Minibinder substitutions against a bacterial pyridoxamine 5'-phosphate oxidase N-terminal domain-containing protein

The binder covered a patch of strands, loops and a short helical stretch on a bacterial pyridoxamine 5'-phosphate oxidase N-terminal domain-containing protein. This surface mixed aromatic and aliphatic side chains with acidic and other polar groups. All structures and binding effects here came from computation, not measurement.

Target sequence: MEEFKTAMGHLQEKFGNKDNLIGISTIALEPSTDGQPQPDARFVDAYYEDGAFYTVTYATTKKIQQITANPHVALCYVVDSFTATGRGENLGWVKAEKNLELAAKLREIFAEWYQDANNDEDPNTCILKVTLEQGLWNFPHEGRSTAIDFMAKTVVHKG

Starting binder sequence: NKEELREALAEVEEQEEEITAILEAMIAAGDDSPDSNEMKQQLHVMLKLLRIMKEELKAALAQ

In silico complex, binder last:
Amino acid sequence: MEEFKTAMGHLQEKFGNKDNLIGISTIALEPSTDGQPQPDARFVDAYYEDGAFYTVTYATTKKIQQITANPHVALCYVVDSFTATGRGENLGWVKAEKNLELAAKLREIFAEWYQDANNDEDPNTCILKVTLEQGLWNFPHEGRSTAIDFMAKTVVHKG
Amino acid sequence: NKEELREALAEVEEQEEEITAILEAMIAAGDDSPDSNEMKQQLHVMLKLLRIMKEELKAALAQ
């Protein structure tokens, strides 16, 4: 538990209070030509807080439709070697009462682009939350890695 | 080699200018439909990726 709290503190230090560019992979609505599930992926700007990433998008987008059908996602961070699995959830409209404080934070974090690329009055403008389940953070210059189980609140260090 | 890095940097800077011009034109047009807004978000993502590439190339050239 103490090692888990330390790891969460490091994640907050790394990703907190800023706009993070992350890759999110989802399960496509249609299987591939061989009938097997097929991933889909895109980059989004995301805000990190307490084991979750949040982004503002539209409920009509392919990523939200895919997450609604199958909430399992994977993430990667563009700059460093952090990867994770998690579950996506559409929290609903940015102006819904339950979302007012979070949406205000997201407007602040995403201020560079938010006003140009969002219409908050559109009820399809929604918050996507990705709750992390498993994470792997590599520190190659230190010859070590940290695996995080967010569900069990455990940490495994190697190196 | 540094000449290849300089050529790559010039290409990244050119792409950044092109994407910026498109984004500014879309903002000036004032279309806030979901499709237009999603495209503007994608253009911002592209600019962030190009800026990351630009910083890496500049760091490599500074060595």

The 63-residue binder met the target mainly through its second helix, which ran from the target's Y58, past W113, to F43 and L21. Each variant was made from the best design up to that point, called the parent sequence. Every substitution was in the binder, and in its second helix unless noted.

Variant 1. Relative to the parent sequence, R51T was predicted to bind about the same. Arginine had formed a salt bridge with the target's E112, whereas the short threonine made no lasting contact. The bridge apparently contributed little, as is common for charge pairs exposed to water. The parent was kept.

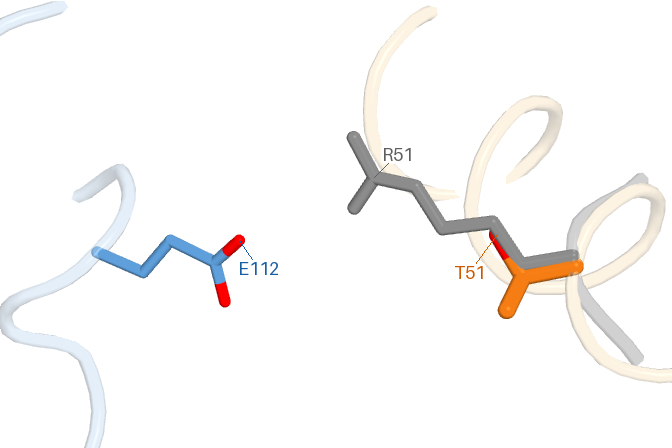
R51T beside the target's E112, with the old side chain in gray, the new one in orange and target residues in blue. The close-ups each come from a single predicted structure, whose polar contacts are dashed; some don't hold up in repeat predictions, and the text doesn't count them.

Variant 2. With P34T in place, predicted binding was stronger than for the parent sequence. Proline had packed against the target's Y58. Threonine kept that contact and added a hydrogen bond to the target's D122, which proline's side chain cannot make. Elsewhere, the binder's E38 gained contacts with the target's Y58 and T60, and the binder's I52 reached the target's L21. The binder's N37 and Q41 lost hydrogen bonds to the target's Y58 and N118, and its V45 left the target's L21. The gain may therefore have reflected both the hydroxyl and a resettling of the helix. P34T was carried forward.

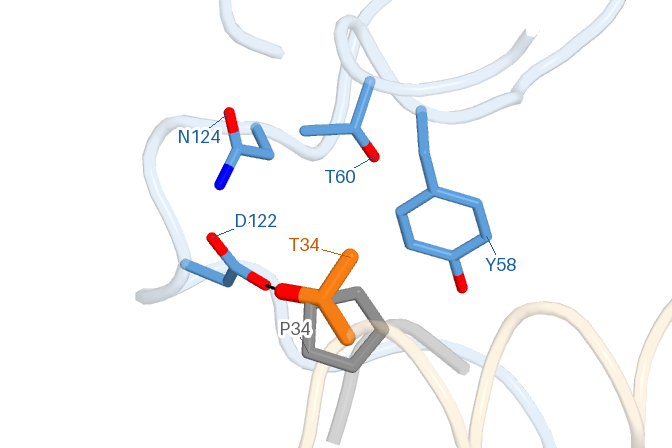
P34T with the target's Y58, T60, D122 and N124.

Variant 3. Taken alone, V45T was expected to bind about as tightly as the parent sequence. Threonine, similar in shape to valine, still packed on the target's F43 and added a hydrogen bond to the target's D45. The binder's K48 also gained one to the backbone of the target's D19. These bonds may only have repaid the cost of taking polar groups out of water. The parent was kept.

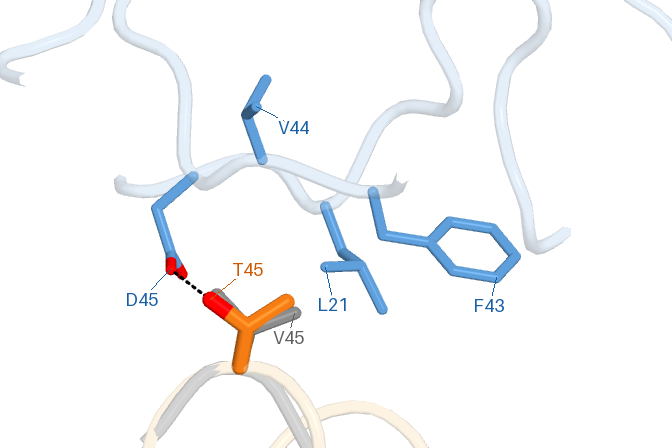
V45T with the target's L21, F43, V44 and D45.

Variant 4. E38L and K48I together lowered the predicted affinity far below that of the parent sequence. Leucine packed on the target's Y58 and T61, as glutamate had, but could not hydrogen-bond to T60. Isoleucine packed on the target's L21, giving up lysine's salt bridge with D19 and contact with D45. The binder's Q41 also moved from the target's V56 backbone to A117 and N118. Removing polar partners at both sites was a plausible cause, though their shares could not be separated here. Neither substitution was kept.

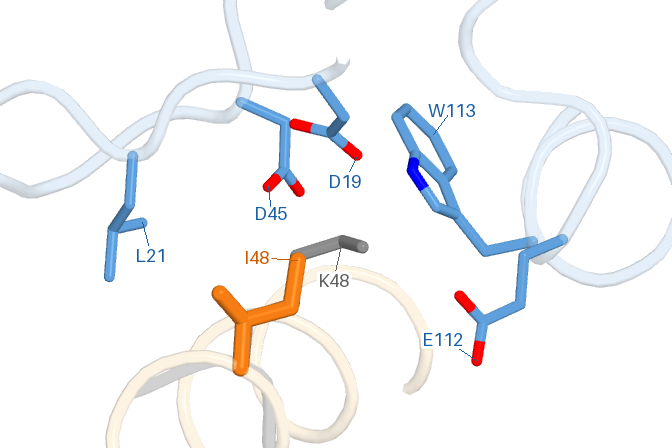
K48I with the target's D19, L21, D45, E112 and W113.

Variant 5. The pairing of D32S and K48Y tended to worsen predicted binding. In the loop between the binder's helices, aspartate had packed against and hydrogen-bonded to the target's N119, which serine only grazed. Tyrosine lay against the target's D19 and L21 and bonded to the D19 backbone, but lacked lysine's salt bridge and its contact with D45. Either loss could have outweighed the new contacts, and the parent was kept.

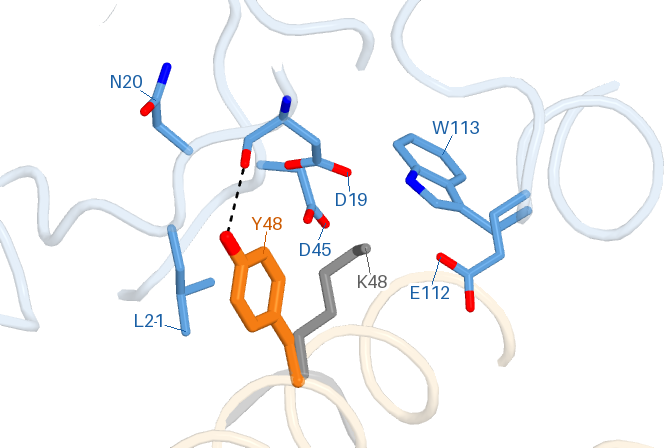
K48Y with the target's D19, N20, L21, D45, E112 and W113.

Variant 6. Relative to the parent sequence, K40R with R51F was predicted to bind worse. Arginine retained lysine's hydrogen bond to the target's D116 backbone and its contact with A117, but no longer packed on D116. Phenylalanine gave up the salt bridge to the target's E112 and found no stable partner. Since variant 1 had tolerated losing that bridge, the altered fit at position 40 or the unpartnered ring seemed likelier causes. Both substitutions were dropped.

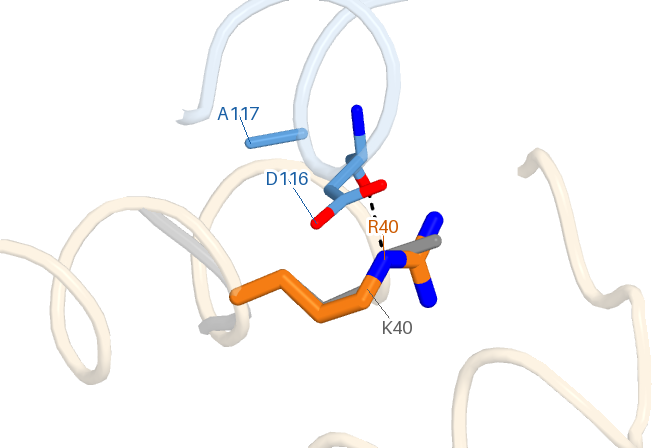
K40R with the target's D116 and A117.

Variant 7. With Q41F in place, predicted binding was weaker than for the parent sequence. Glutamine had packed on the target's W113 and hydrogen-bonded to the backbone of V56. Phenylalanine touched W113 and V44 but could not make that bond. The binder's E38 and K40 also lost contacts with the target's T60 and A117, although its N37 regained a bond to the target's Y58. The ring probably left a backbone group unsatisfied and disturbed its neighbours. The parent was kept.

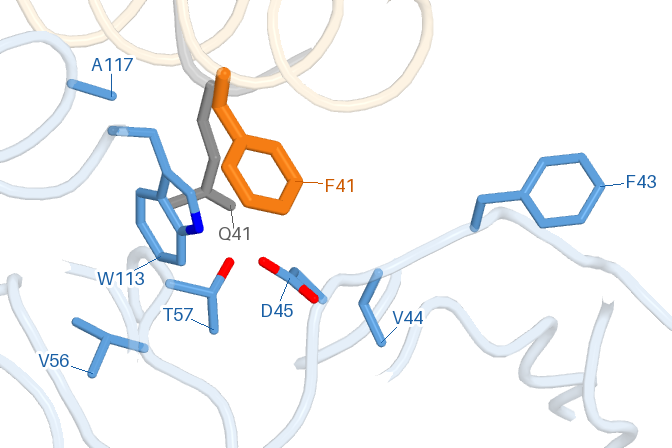
Q41F with the target's F43, V44, D45, V56, T57, W113 and A117.

Variant 8. The variant carrying L49I and R51K was expected to bind about as tightly as the parent sequence. Isoleucine kept leucine's contact with the target's L21 and also reached F43. Lysine, although still positive, did not hold the salt bridge to the target's E112. The result suggested some latitude at both positions, though small opposing effects could have cancelled. Neither was carried forward.

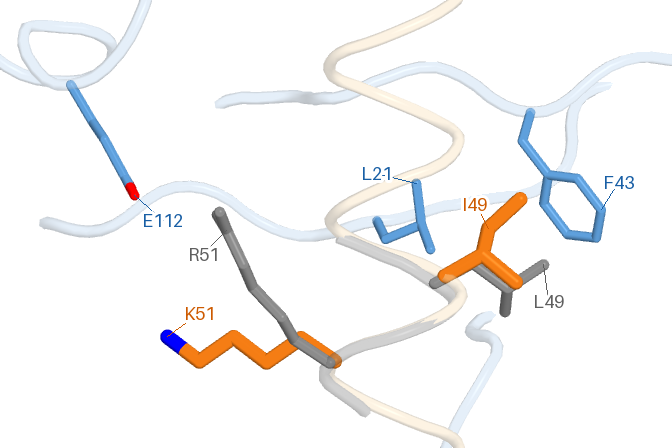
L49I and R51K with the target's L21, F43 and E112.

Variant 9. N37L sharply lowered the predicted affinity relative to the parent sequence. Asparagine had packed between the target's Y58 and A117. Leucine touched these and also N118 and N119, while the binder's D32 lost its hold on the target's N119. The nonpolar side chain seemed to intrude on a polar corner and displace the loop's contact, so touching more of the target was no advantage. The parent was kept.

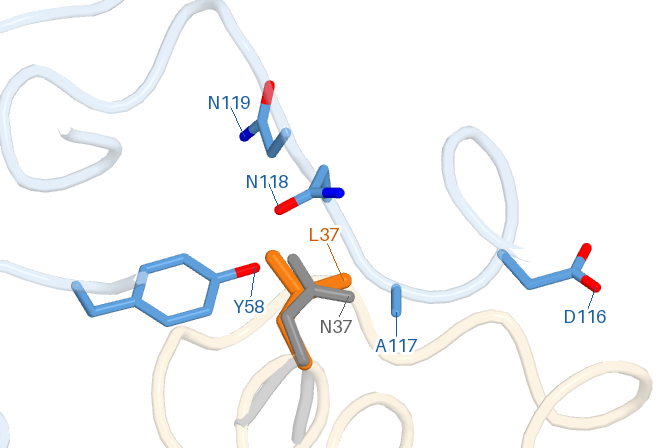
N37L with the target's Y58, D116, A117, N118 and N119.

Variant 10. D32E combined with N37I greatly worsened predicted binding. The binder could not be placed reliably, so nothing could be said about what replaced its contacts with the target's N119, Y58 and A117. A poor fit for a branched, nonpolar residue at 37 would agree with variant 9, but the longer loop side chain may also have mattered. Both were dropped.

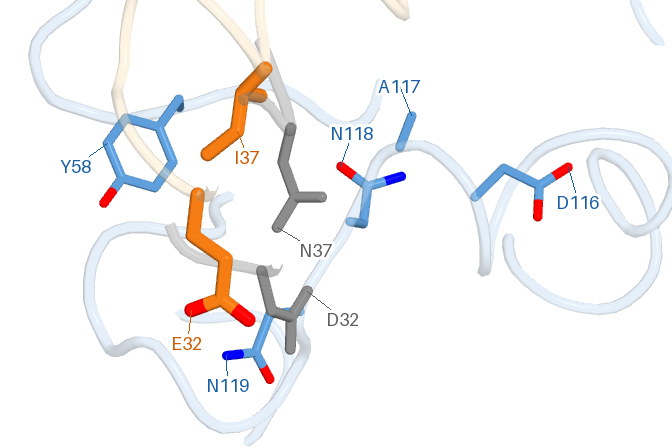
N37I and D32E with the target's Y58, D116, A117, N118 and N119.

Variant 11. Relative to the parent sequence, E38L alone was predicted to bind worse. As in variant 4, leucine kept the packing on the target's Y58 and T61 without the hydrogen bond to T60, and the binder's Q41 switched from the target's V56 to A117 and N118. The binder's D32 also lost its bond to the target's N119, and its V45 left the target's F43. The T60 bond may thus have helped position the whole helix. The milder decline suggested that K48I had added to the loss in variant 4. The parent was kept.

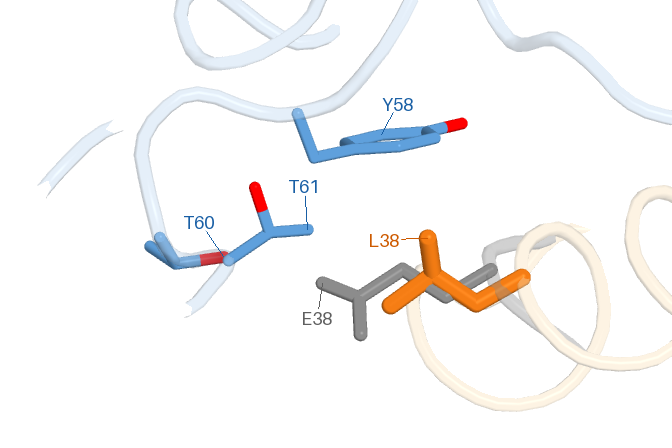
E38L with the target's Y58, T60 and T61.

Variant 12. With N37W and R51Y in place, predicted binding was far weaker than for the parent sequence. No dependable arrangement of the complex emerged, leaving the new contacts unknown. Tryptophan may have been too bulky for asparagine's place by the target's Y58 and A117, although a cost from the tyrosine could not be excluded. Neither was kept.

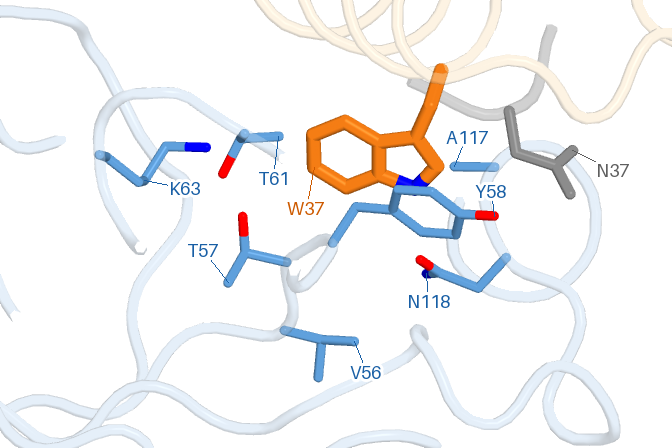
N37W with the target's V56, T57, Y58, T61, K63, A117 and N118.

Variant 13. Taken together, E38Q and Q41E were expected to bind less tightly than the parent sequence. Glutamine at 38 preserved the contacts with the target's Y58, T60 and T61. Glutamate at 41 lost the V56 backbone bond and the W113 packing, and merely brushed the target. This pointed to position 41, where a carboxylate would lack the amide's hydrogen-bond donor and bring negative charge to an already acidic surface. The parent was kept.

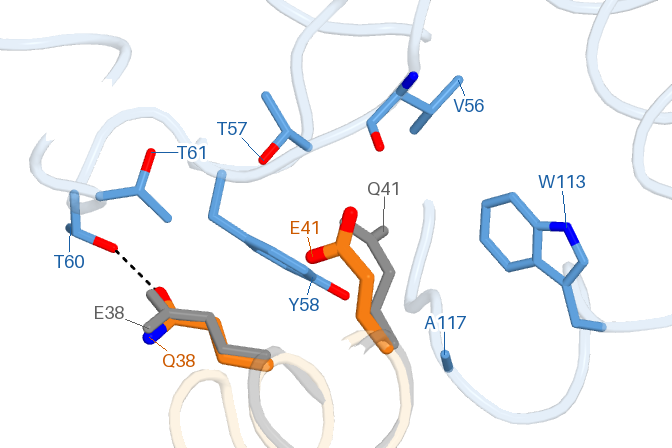
Q41E and E38Q with the target's V56, T57, Y58, T60, T61, W113 and A117.

Variant 14. E38Q paired with H44Y raised the predicted affinity above that of the parent sequence. Glutamine again reproduced glutamate's contacts with the target's Y58, T60 and T61. Tyrosine retained histidine's packing on the target's W113 and hydrogen bond to D116, and now packed against D116 as well. The larger ring and the removal of a negative charge could each have helped, but neither substitution was tested alone. Both were carried forward.

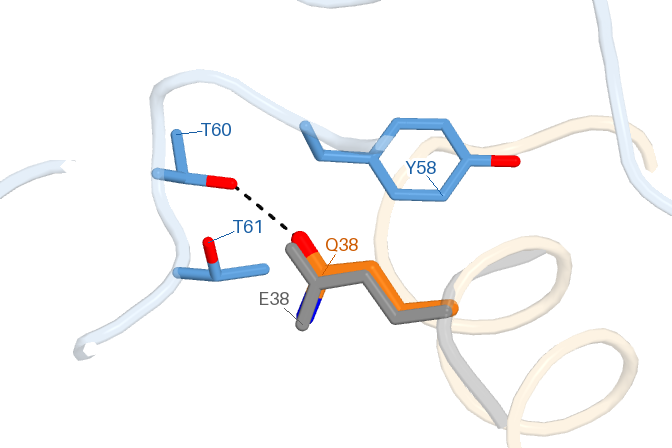
E38Q with the target's Y58, T60 and T61.

Variant 15. V45T together with K48H tended to improve predicted binding. Threonine again packed on the target's F43 and hydrogen-bonded to its D45. In this parent, lysine had formed salt bridges with the target's D19, D45 and E112. Histidine instead packed on D19, N20 and L21 and hydrogen-bonded to D45, while the binder's R51 lost its bridge to the target's E112. Unlike the isoleucine and tyrosine tried earlier, histidine added packing while staying engaged with the target's D45. V45T had been neutral in an earlier parent, so the gain probably came from histidine or from the combination. Both were carried forward.

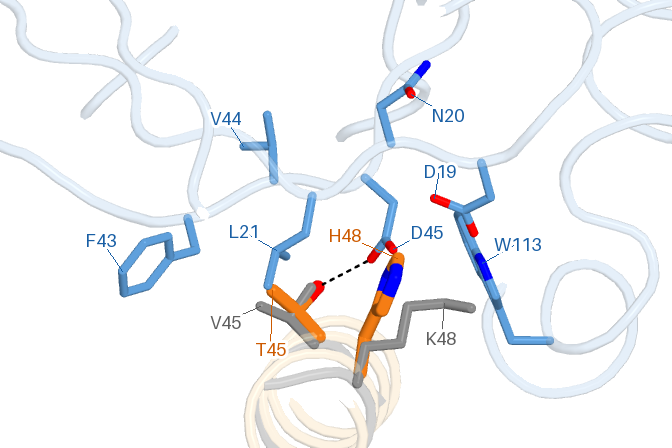
K48H and V45T with the target's D19, N20, L21, F43, V44, D45 and W113.

Variant 16. Relative to the parent sequence, I27L with K54H was predicted to bind about the same. In the first helix, leucine packed on the target's D116 as isoleucine had. Neither lysine nor histidine at 54 kept in contact with the target. The salt bridge from the binder's R51 to the target's E112 returned without evident benefit. The parent was kept.

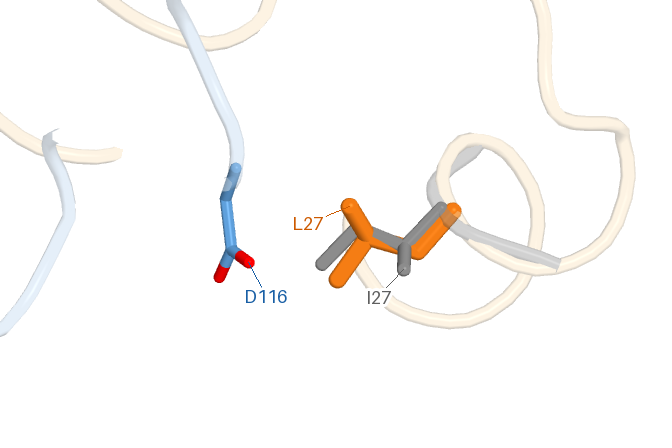
I27L with the target's D116.

Variant 15 was the best design overall, carrying P34T, E38Q, H44Y, V45T and K48H. It was predicted to bind far better than the starting design, and its interface was modelled with confidence.

Final binder sequence: NKEELREALAEVEEQEEEITAILEAMIAAGDDSTDSNQMKQQLYTMLHLLRIMKEELKAALAQ

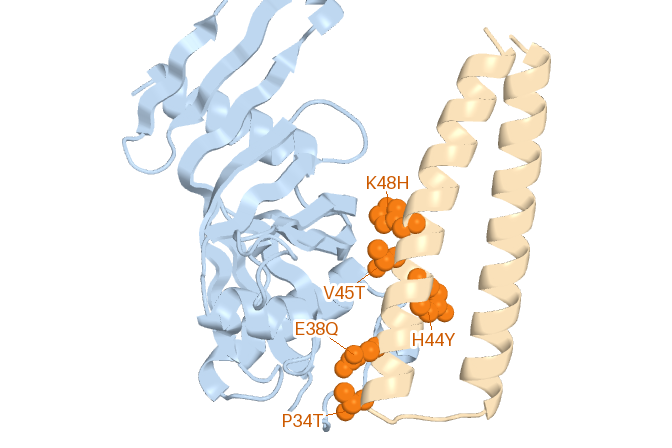
The whole final complex, with the target in pale blue, the binder in pale orange and the side chains that differ from the start as orange spheres.

The predictions favored a second helix whose side chains combined packing with hydrogen bonding. Around the target's Y58, that meant threonine at binder position 34 to reach the target's D122, a compact asparagine at 37, and a polar residue such as glutamine at 38 to bond to the target's T60. In the middle, the best design had glutamine at 41 for the target's V56 backbone, and lysine at 40 and tyrosine at 44 against the target's D116, with the tyrosine also on W113. Farther along, threonine at 45 and histidine at 48 shared the target's D45, and aliphatic residues at 49 and 52 covered the target's L21. The binder's loop residue D32 held the target's N119.

The predictions disfavored nonpolar replacements at binder positions 37, 38 and 41, even when they touched more of the target. With less certainty, because these came in pairs, they also disfavored glutamate at 41, isoleucine or tyrosine at 48, arginine at 40, aromatic residues at 51 and changes to D32. The salt bridge from position 51 appeared dispensable, and the substitutions tried at 27, 49 and 54 seemed to be tolerated.